Student: The target is a tetratricopeptide repeat-containing protein from Sphingobacteriaceae, with this sequence: MIIFEGSRVDKFKYCNMSNRIEELTVFLQESPKDPFLKYALTMEYRKMGDVVKTRAGFEELVRDHADYVGTYYHYAKFLEEQQEKEEALLIYQKGMEIAQQKRNRHAYGELLGAYNLALGVSEDDDWDD

The starting minibinder is: NRLRALAEMIEKFEPRAPSSMRKYLKALESEVREAEESGNDDDDDDVVEDFFEIFLDLMEFAQ

In silico complex, binder last:
Amino acid sequence: MIIFEGSRVDKFKYCNMSNRIEELTVFLQESPKDPFLKYALTMEYRKMGDVVKTRAGFEELVRDHADYVGTYYHYAKFLEEQQEKEEALLIYQKGMEIAQQKRNRHAYGELLGAYNLALGVSEDDDWDD
Amino acid sequence: NRLRALAEMIEKFEPRAPSSMRKYLKALESEVREAEESGNDDDDDDVVEDFFEIFLDLMEFAQ
């Protein structure tokens, strides 16, 4: 159970997340191999703070949809939040490999920037060359 | 009305999205419009920002 110290807005956010999760669960039953629906559901659990379901969702995405680029940035950020920095760095690197294979410069740049920040290096090195 | 503007932004994006993404975006749009119609939300800035963040987080790498 999550203890809320915030306003009624925090409770409103939580109720809306439950509605979206229910809808995504139904959609996923209709299309169980859809990477976007699994990604969206995982992101909803992350916003809810459900660490167990978030981790399971990202692990499934990496296992079953390894080429779904959106996974890697958010999974690595989640791992940093869980104080698993070494694993987060590995996930960033894997994401950069996938983004490179798909020639997705936007995803590559975002992953590289986040990777460097996690290492403690400056982000301005990312583009100055 | 910022909730209405967000709902219209989502609606405008829907035809460009793949089928499963479009299905979810329609559900999200419906929730935003329900929040608009409710009108009981005294802190609309936080609600608008929360829905906008959800939309942006999902779409940033979906393209």
């Amino acid at each position: 159970m999550i203890i809320f110290e915030g306003s009624r807005v925090d409770k409103f956010k939580y109720c809306n997340m439950s509605n979206r999760i229910e809808e995504l669960t139904v959609f996923l039953q209709e299309s169980p191999k859809d990477p976007f629906l699994k990604y969206a559901l995982t992101m909803e659990y992350r916003k809810m703070g459900d660490v167990v379901k978030t981790r399971a969702g990202f692990e499934e995405l990496v296992r079953d949809h390894a080429d779904y680029v959106g996974t890697y940035y958010h999974y690595a950020k989640f791992l940093e939040e869980q104080q698993e920095k070494e694993e987060a760095l590995l996930i960033y690197q894997k994401g950069m490999e996938i983004a490179q294979q798909k020639r997705n410069r936007h995803a590559y740049g975002e992953l590289l920037g986040a990777y460097n920040l996690a290492l403690g290096v400056s982000e301005d090195d990312d583009w100055d060359d | 009305n910022r909730l209405r503007a967000l709902a219209e932004m989502i609606e405008k994006f829907e035809p460009r999205a793949p089928s499963s993404m479009r299905k979810y975006l329609k559900a999200l749009e419906s929730e935003v419009r329900e929040a608009e119609e409710s009108g009981n939300d005294d802190d609309d800035d936080d609600v608008v920002e929360d829905f906008f963040e959800i939309f942006l987080d999902l779409m940033e790498f979906a393209q």

Tutor: None of these binders has been made or tested, so every structure and binding effect here is a prediction.

Student: How would F to D at position 51, with F to L at position 61, change the binder's engagement with the target?

Tutor: They weaken predicted engagement. The binder's F51 only grazes target N16 and R20, but F61, just past the third helix, nestles among target G70, Y73, H74, A107 and E110. The variant has no reliable pose. Leucine may fill that site poorly, though the new charge at 51 could also be responsible.

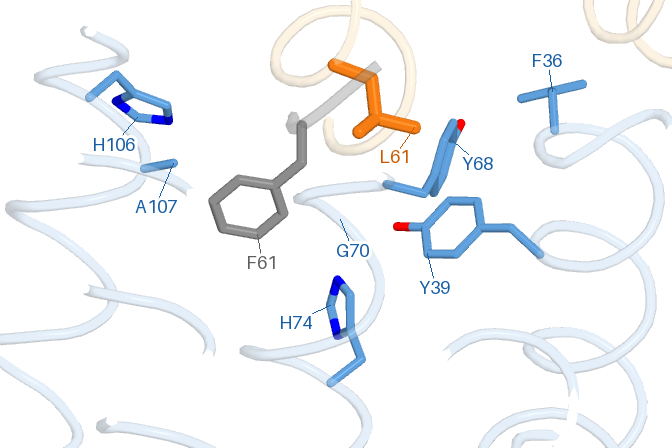
F to L at position 61, overlaid on the starting pose near target G70, H74 and A107, with the old side chain gray, the new one orange and target residues blue. These views use one predicted model apiece and draw its polar contacts as dashes; a bond that most other predictions lack is treated as absent in the text.

Student: Tighter or looser binding after S to P at position 20 and K to I at position 23?

Tutor: Looser, as modelled, with no clear placement. In the binder's second helix, S20 hydrogen-bonds to target D34 and touches L37, while K23 lies against target F27 and forms a salt bridge with E30. Neither replacement can keep those polar links, which may explain the loss.

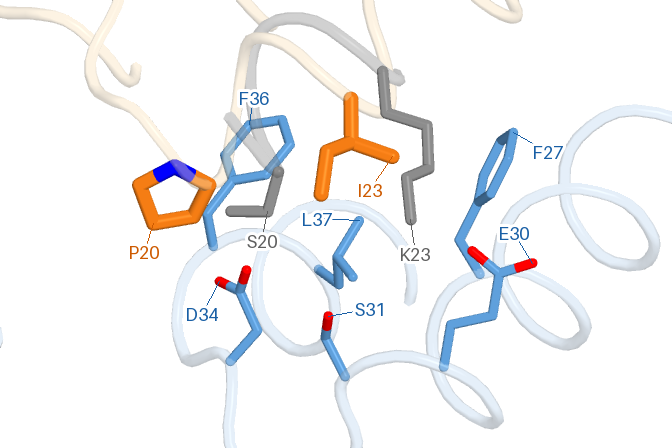
S to P at position 20 and K to I at position 23, near target F27, E30, D34 and L37.

Student: Before I order M to E at position 21, E to S at position 31 and L to I at position 58, do they hurt binding?

Tutor: Yes, predicted binding suffers. The binder's M21 rests on target F36, E31 pairs with target R20, and L58 contacts target Y39 and A40. This variant puts charge on a greasy contact, removes a salt bridge and reshapes a packing residue. With its pose uncertain, I can't separate those effects.

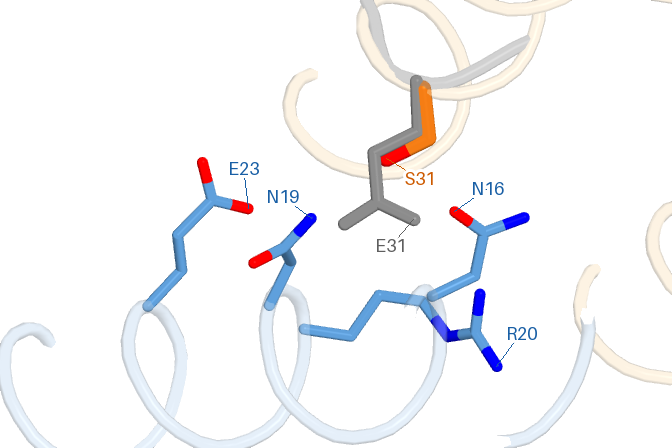
E to S at position 31, near target N16, R20 and E23.

Student: Tell me what D to L at position 50, D to N at position 57 and E to D at position 60 do to affinity.

Tutor: They lower predicted affinity, and the pose becomes unreliable. Along the binder's third helix, D50 touches target K13, D57 forms a salt bridge with target K47, and E60 lies against target H106. Removing acids that face lysines may cost attraction, while aspartate at 60 keeps a negative charge near target E110.

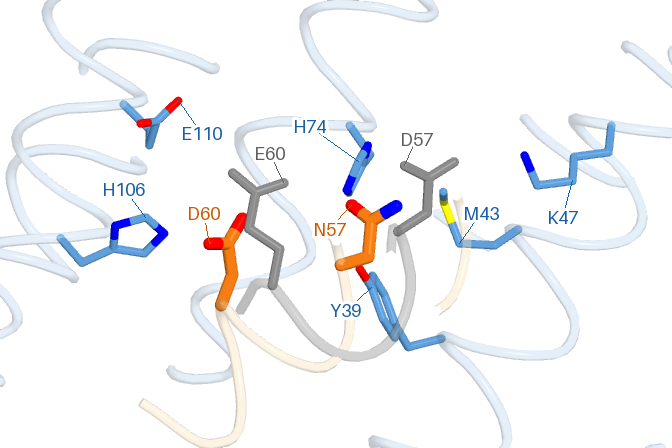
D to N at position 57 and E to D at position 60, near target K47, H106 and E110.

Student: Claim: a variant with V to A at position 47 and F to M at position 61 binds about as well as the current lead. True or false?

Tutor: False; it is predicted to bind worse, without a settled pose. The binder's V47 leans on target F12, and alanine offers less surface. Methionine remains hydrophobic but lacks the flat ring that F61 sets among target Y73 and H74. Either could loosen the packing.

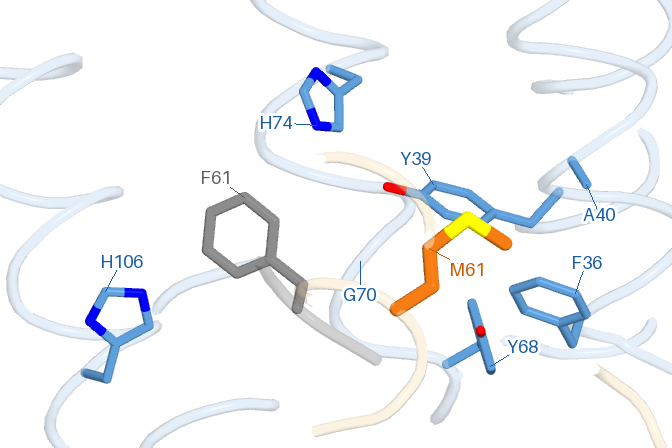
F to M at position 61, near target G70, H74 and H106.

Student: How would M to F at position 21 and E to A at position 60 affect engagement?

Tutor: They weaken it in the model, leaving the placement unclear. A rigid ring may fit against target F36 less easily than the binder's flexible M21. Alanine at 60 removes a likely repulsion from target E110, but also most of the side chain that meets target H106.

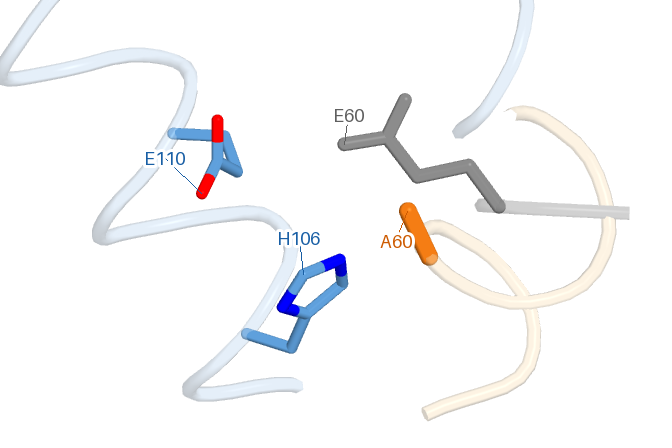
E to A at position 60, near target H106 and E110.

Student: Tighter or looser after D to N at position 43 and V to L at position 47?

Tutor: Looser, by prediction, and no dependable pose emerges. The binder's D43 sits in a loop without lasting target contact, so suspicion falls on leucine fitting differently from valine against target F12. An indirect effect through the loop is also possible.

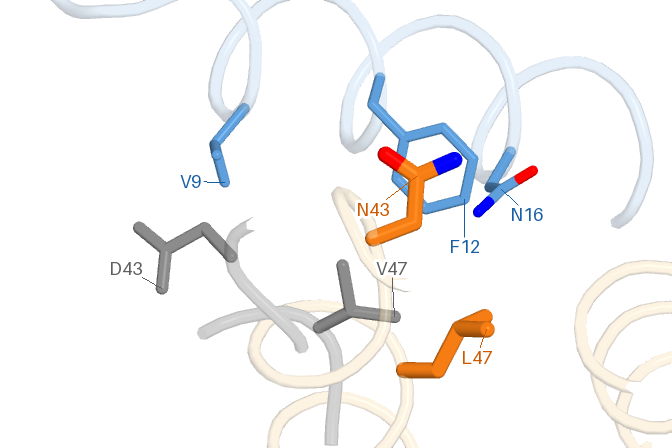
D to N at position 43 and V to L at position 47, near target V9, F12 and N16.

Student: Before I order D to F at position 57 and M to R at position 59, do they hurt binding?

Tutor: Yes, binding is expected to suffer, and the pose is in doubt. The binder's D57 touches target M43, pairs with K47 and makes a backbone hydrogen bond with Y39. Phenylalanine removes the charge and might crowd that spot. The binder's M59 has no persistent contact here, so arginine's part is unclear.

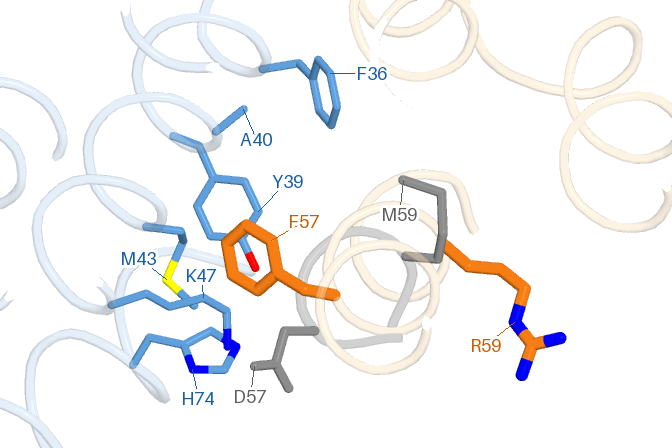
D to F at position 57 and M to R at position 59, near target F36, Y39, M43 and K47.

Student: What do S to K at position 20, M to V at position 21 and Y to Q at position 24 do to affinity?

Tutor: They lower computed affinity, with no convincing pose. The binder's Y24 spreads across target R20, L24 and F36 and hydrogen-bonds to E44. Glutamine probably can't replace that ring, though binder positions 20 and 21 also change shape beside target D34 and F36. The starting design remains the current lead.

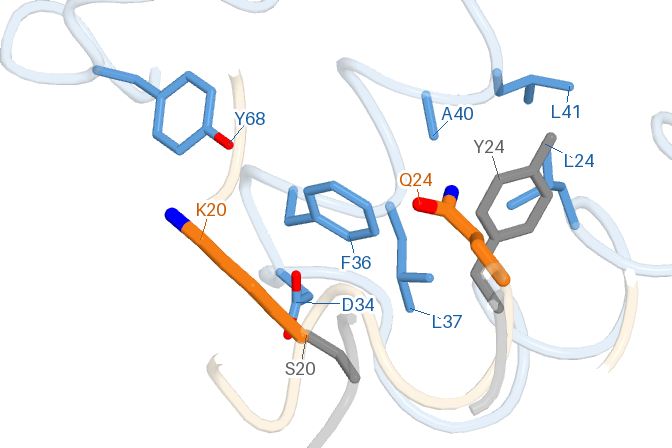
Y to Q at position 24 and S to K at position 20, near target L24, D34, F36 and L37.

Student: Claim: E to A at position 37 with I to L at position 54 leaves binding about equal. True or false?

Tutor: False; the variant is predicted to bind better and becomes the current lead. Binder position 37 has no stable target contact either way. At 54, isoleucine lies against target K47, whereas leucine just brushes target R20 and E44. Elsewhere, the binder's L28 gains contact with target R20, and D57 gains a backbone hydrogen bond with target H74. That suggests the helices settle differently, though neither change can claim the credit alone.

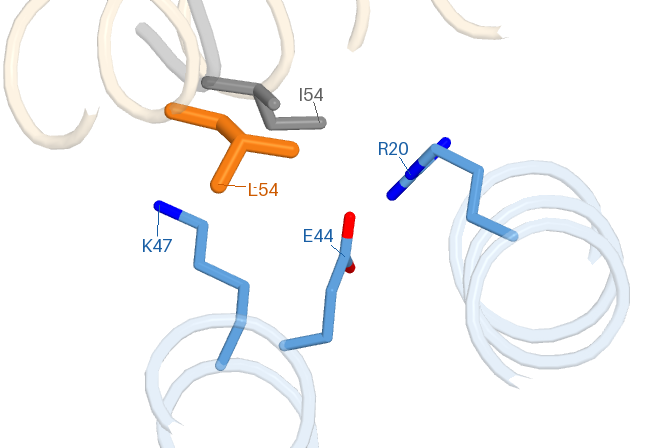
I to L at position 54, near target R20, E44 and K47.

Student: How would E to P at position 49 and D to H at position 57 change engagement?

Tutor: They greatly weaken predicted engagement, and the pose is no longer trustworthy. The binder's E49 has no regular target contact, but proline lacks the backbone hydrogen a helix needs and could kink the third helix. Histidine may also be too bulky where the binder's D57 meets target M43 and H74.

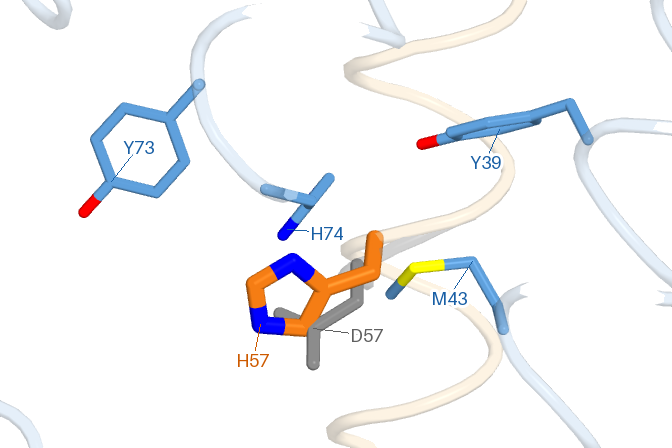
D to H at position 57, near target Y39, M43 and H74.

Student: Tighter or looser after L to F at position 58 and M to F at position 59?

Tutor: Much looser, in the prediction. In the current lead, L58 fits against target Y39, A40 and M43, and M59 now reaches target F36. The variant can't be placed with any certainty. Adjacent rings may overfill this surface, even though they keep it hydrophobic.

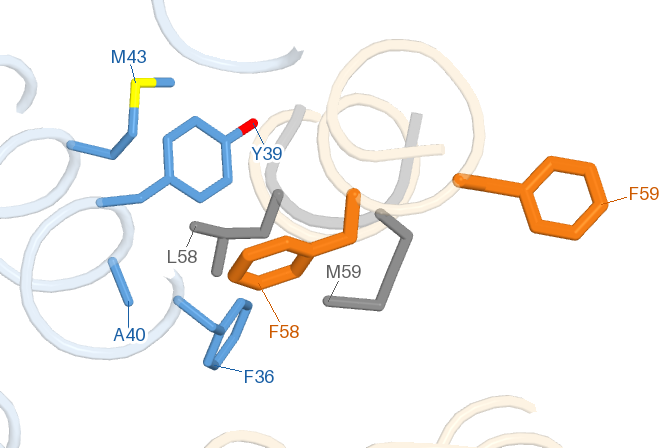
L to F at position 58 and M to F at position 59, near target F36, Y39, A40 and M43.

Student: Before I order Y to L at position 24, L to N at position 54 and L to R at position 58, do they hurt binding?

Tutor: Yes, predicted binding suffers badly, with no credible pose. Leucine can't make the hydrogen bond from the binder's Y24 to target E44. Asparagine makes a lightly touching position polar, and arginine brings charge to the hydrophobic patch around target A40 and M43. Any of these could contribute.

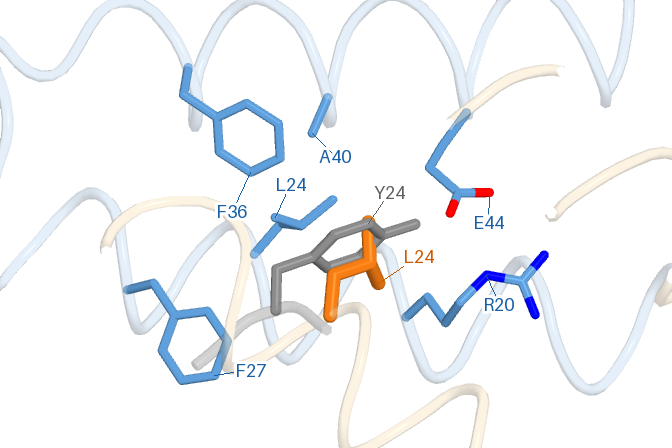
Y to L at position 24, near target L24, F36, A40 and E44.

Student: Tell me what A to R at position 27 and Q to T at position 63 do to affinity.

Tutor: They leave predicted affinity about unchanged, so the current lead stays. The binder's A27 hardly reaches target E23, while arginine lies against it and forms a salt bridge. However, the binder's tip at 63 loses its faint touch on target N104, and D50 loses contact with target K13. The gains and losses may cancel, and exposed salt bridges often add little.

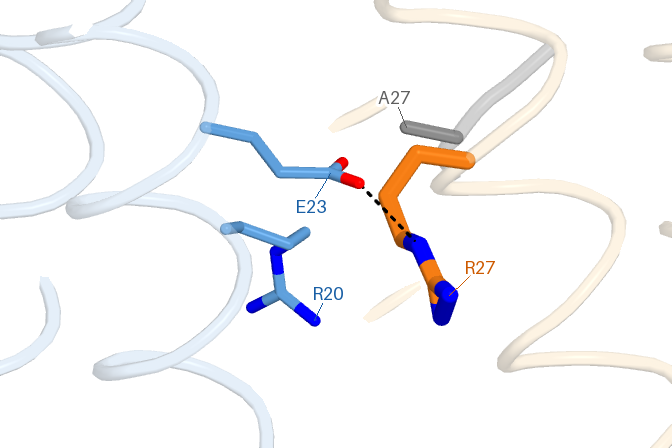
A to R at position 27, near target R20 and E23.

Student: Claim: A to Q at position 27 with L to F at position 28 binds about as well as the current lead. True or false?

Tutor: False; this variant binds better in the model, and both changes carry forward. The binder's Q27 contacts target R20 as well as E23, and F28 keeps leucine's contact with R20. The binder's L54 also picks up target M43, although D50 again loses target K13. Fuller packing around the long side chain of target R20 is a plausible reason.

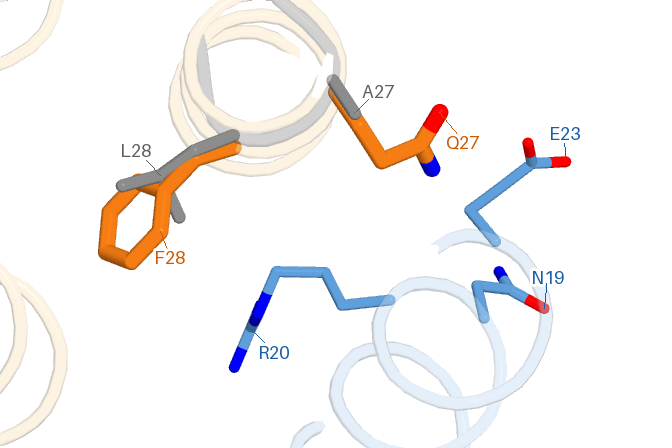
A to Q at position 27 and L to F at position 28, near target N19, R20 and E23.

Student: How would Y to I at position 24 and F to L at position 61 change engagement?

Tutor: They sharply weaken modelled engagement, leaving no reliable pose. The binder's Y24 spans target R20, L24, F36, A40 and E44, while F61 fills the site around target Y73, H74 and A107. Smaller aliphatic side chains probably can't cover those surfaces, and isoleucine can't hydrogen-bond to target E44.

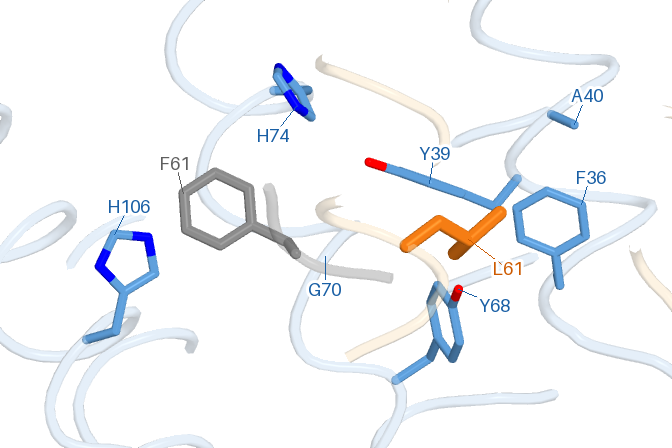
F to L at position 61, near target G70, H74 and H106.

Student: Tighter or looser after S to H at position 20 and D to Q at position 57?

Tutor: Far looser, as computed, and the placement is uncertain. Both changes enlarge small polar residues that sit close to the target, the binder's S20 by target D34 and its D57 by target M43 and H74. Crowding is possible, as is a cost from losing aspartate's charge.

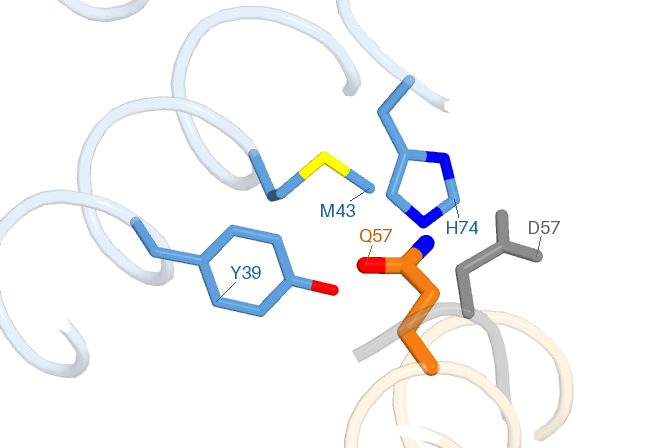
D to Q at position 57, near target Y39, M43 and H74.

Student: Before I order E to D at position 31 and E to K at position 60, do they hurt binding?

Tutor: No, they are predicted to help, and this becomes the current lead. The binder's shorter D31 keeps the salt bridge with target R20. Where the binder's E60 faces a like charge in target E110, K60 forms a salt bridge with it, lies against target Y73 and makes a backbone hydrogen bond with H106. Turning repulsion into attraction is the likeliest explanation, and fits aspartate and alanine bringing no such gain, though the change at 31 may contribute.

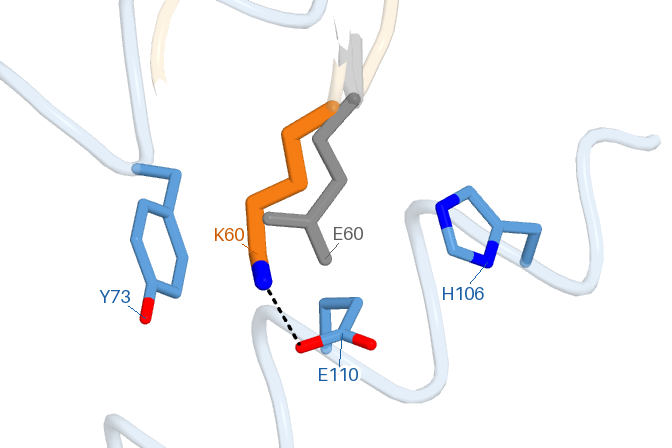
E to K at position 60, near target Y73, H106 and E110.

Student: What do R to T at position 16, Q to V at position 27 and D to E at position 43 do to affinity?

Tutor: They raise predicted affinity, and all are kept. Binder positions 16 and 43 make no lasting target contact before or after. The binder's V27 retains target R20 and E23 and adds target F27, while its Y24 loses touch with target R20. A compact hydrophobic side chain may suit that neighbouring ring, but indirect effects from the other changes remain possible.

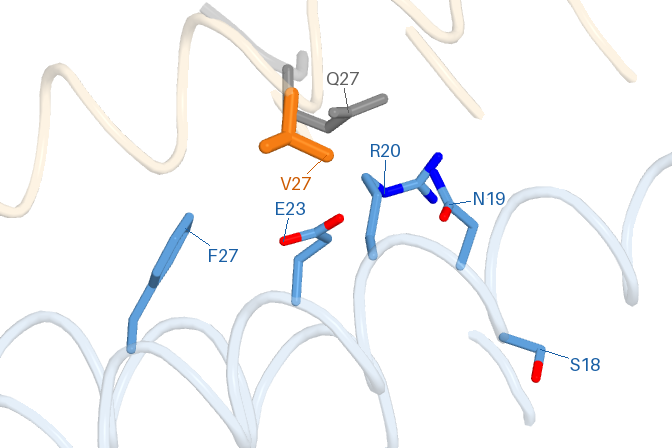
Q to V at position 27, near target R20, E23 and F27.

Student: Which design comes out best overall?

Tutor: That one, which is predicted to bind far better than the start and has a confidently modelled interface. Its sequence is: NRLRALAEMIEKFEPTAPSSMRKYLKVFESDVREAEASGNDDEDDDVVEDFFELFLDLMKFAQ

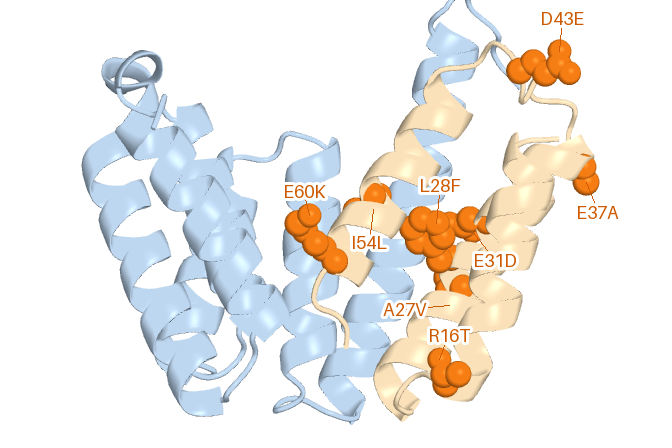
The final complex, with the target pale blue, the binder pale orange and side chains that differ from the start as orange spheres.

Student: So what does this target want from a binder?

Tutor: The predictions favor hydrophobic packing from the binder's second and third helices, anchored by aromatic rings. Keep Y24 over target L24, F36 and A40, with its hydrogen bond to E44, and F61 beside target G70, Y73 and A107. Between them, the binder's M21, L54, L58 and M59 cover target F36, Y39, A40 and M43. The binder's V27 and F28 pack around target R20, and V47 meets target F12.

Around that core, they favor complementary charges: binder lysines at 23 and 60 for target E30 and E110, and binder acids at 31 for target R20 and at 50 and 53 for target K13 and K47. The binder's S20 and D57 seem best left small and polar.

They disfavor replacing the rings at binder positions 24 and 61, adding bulk or charge at 21, 58 and 59, putting proline in the contacting helices, and facing target E110 with an acid. Since every change comes with others, these preferences are inferences from combinations.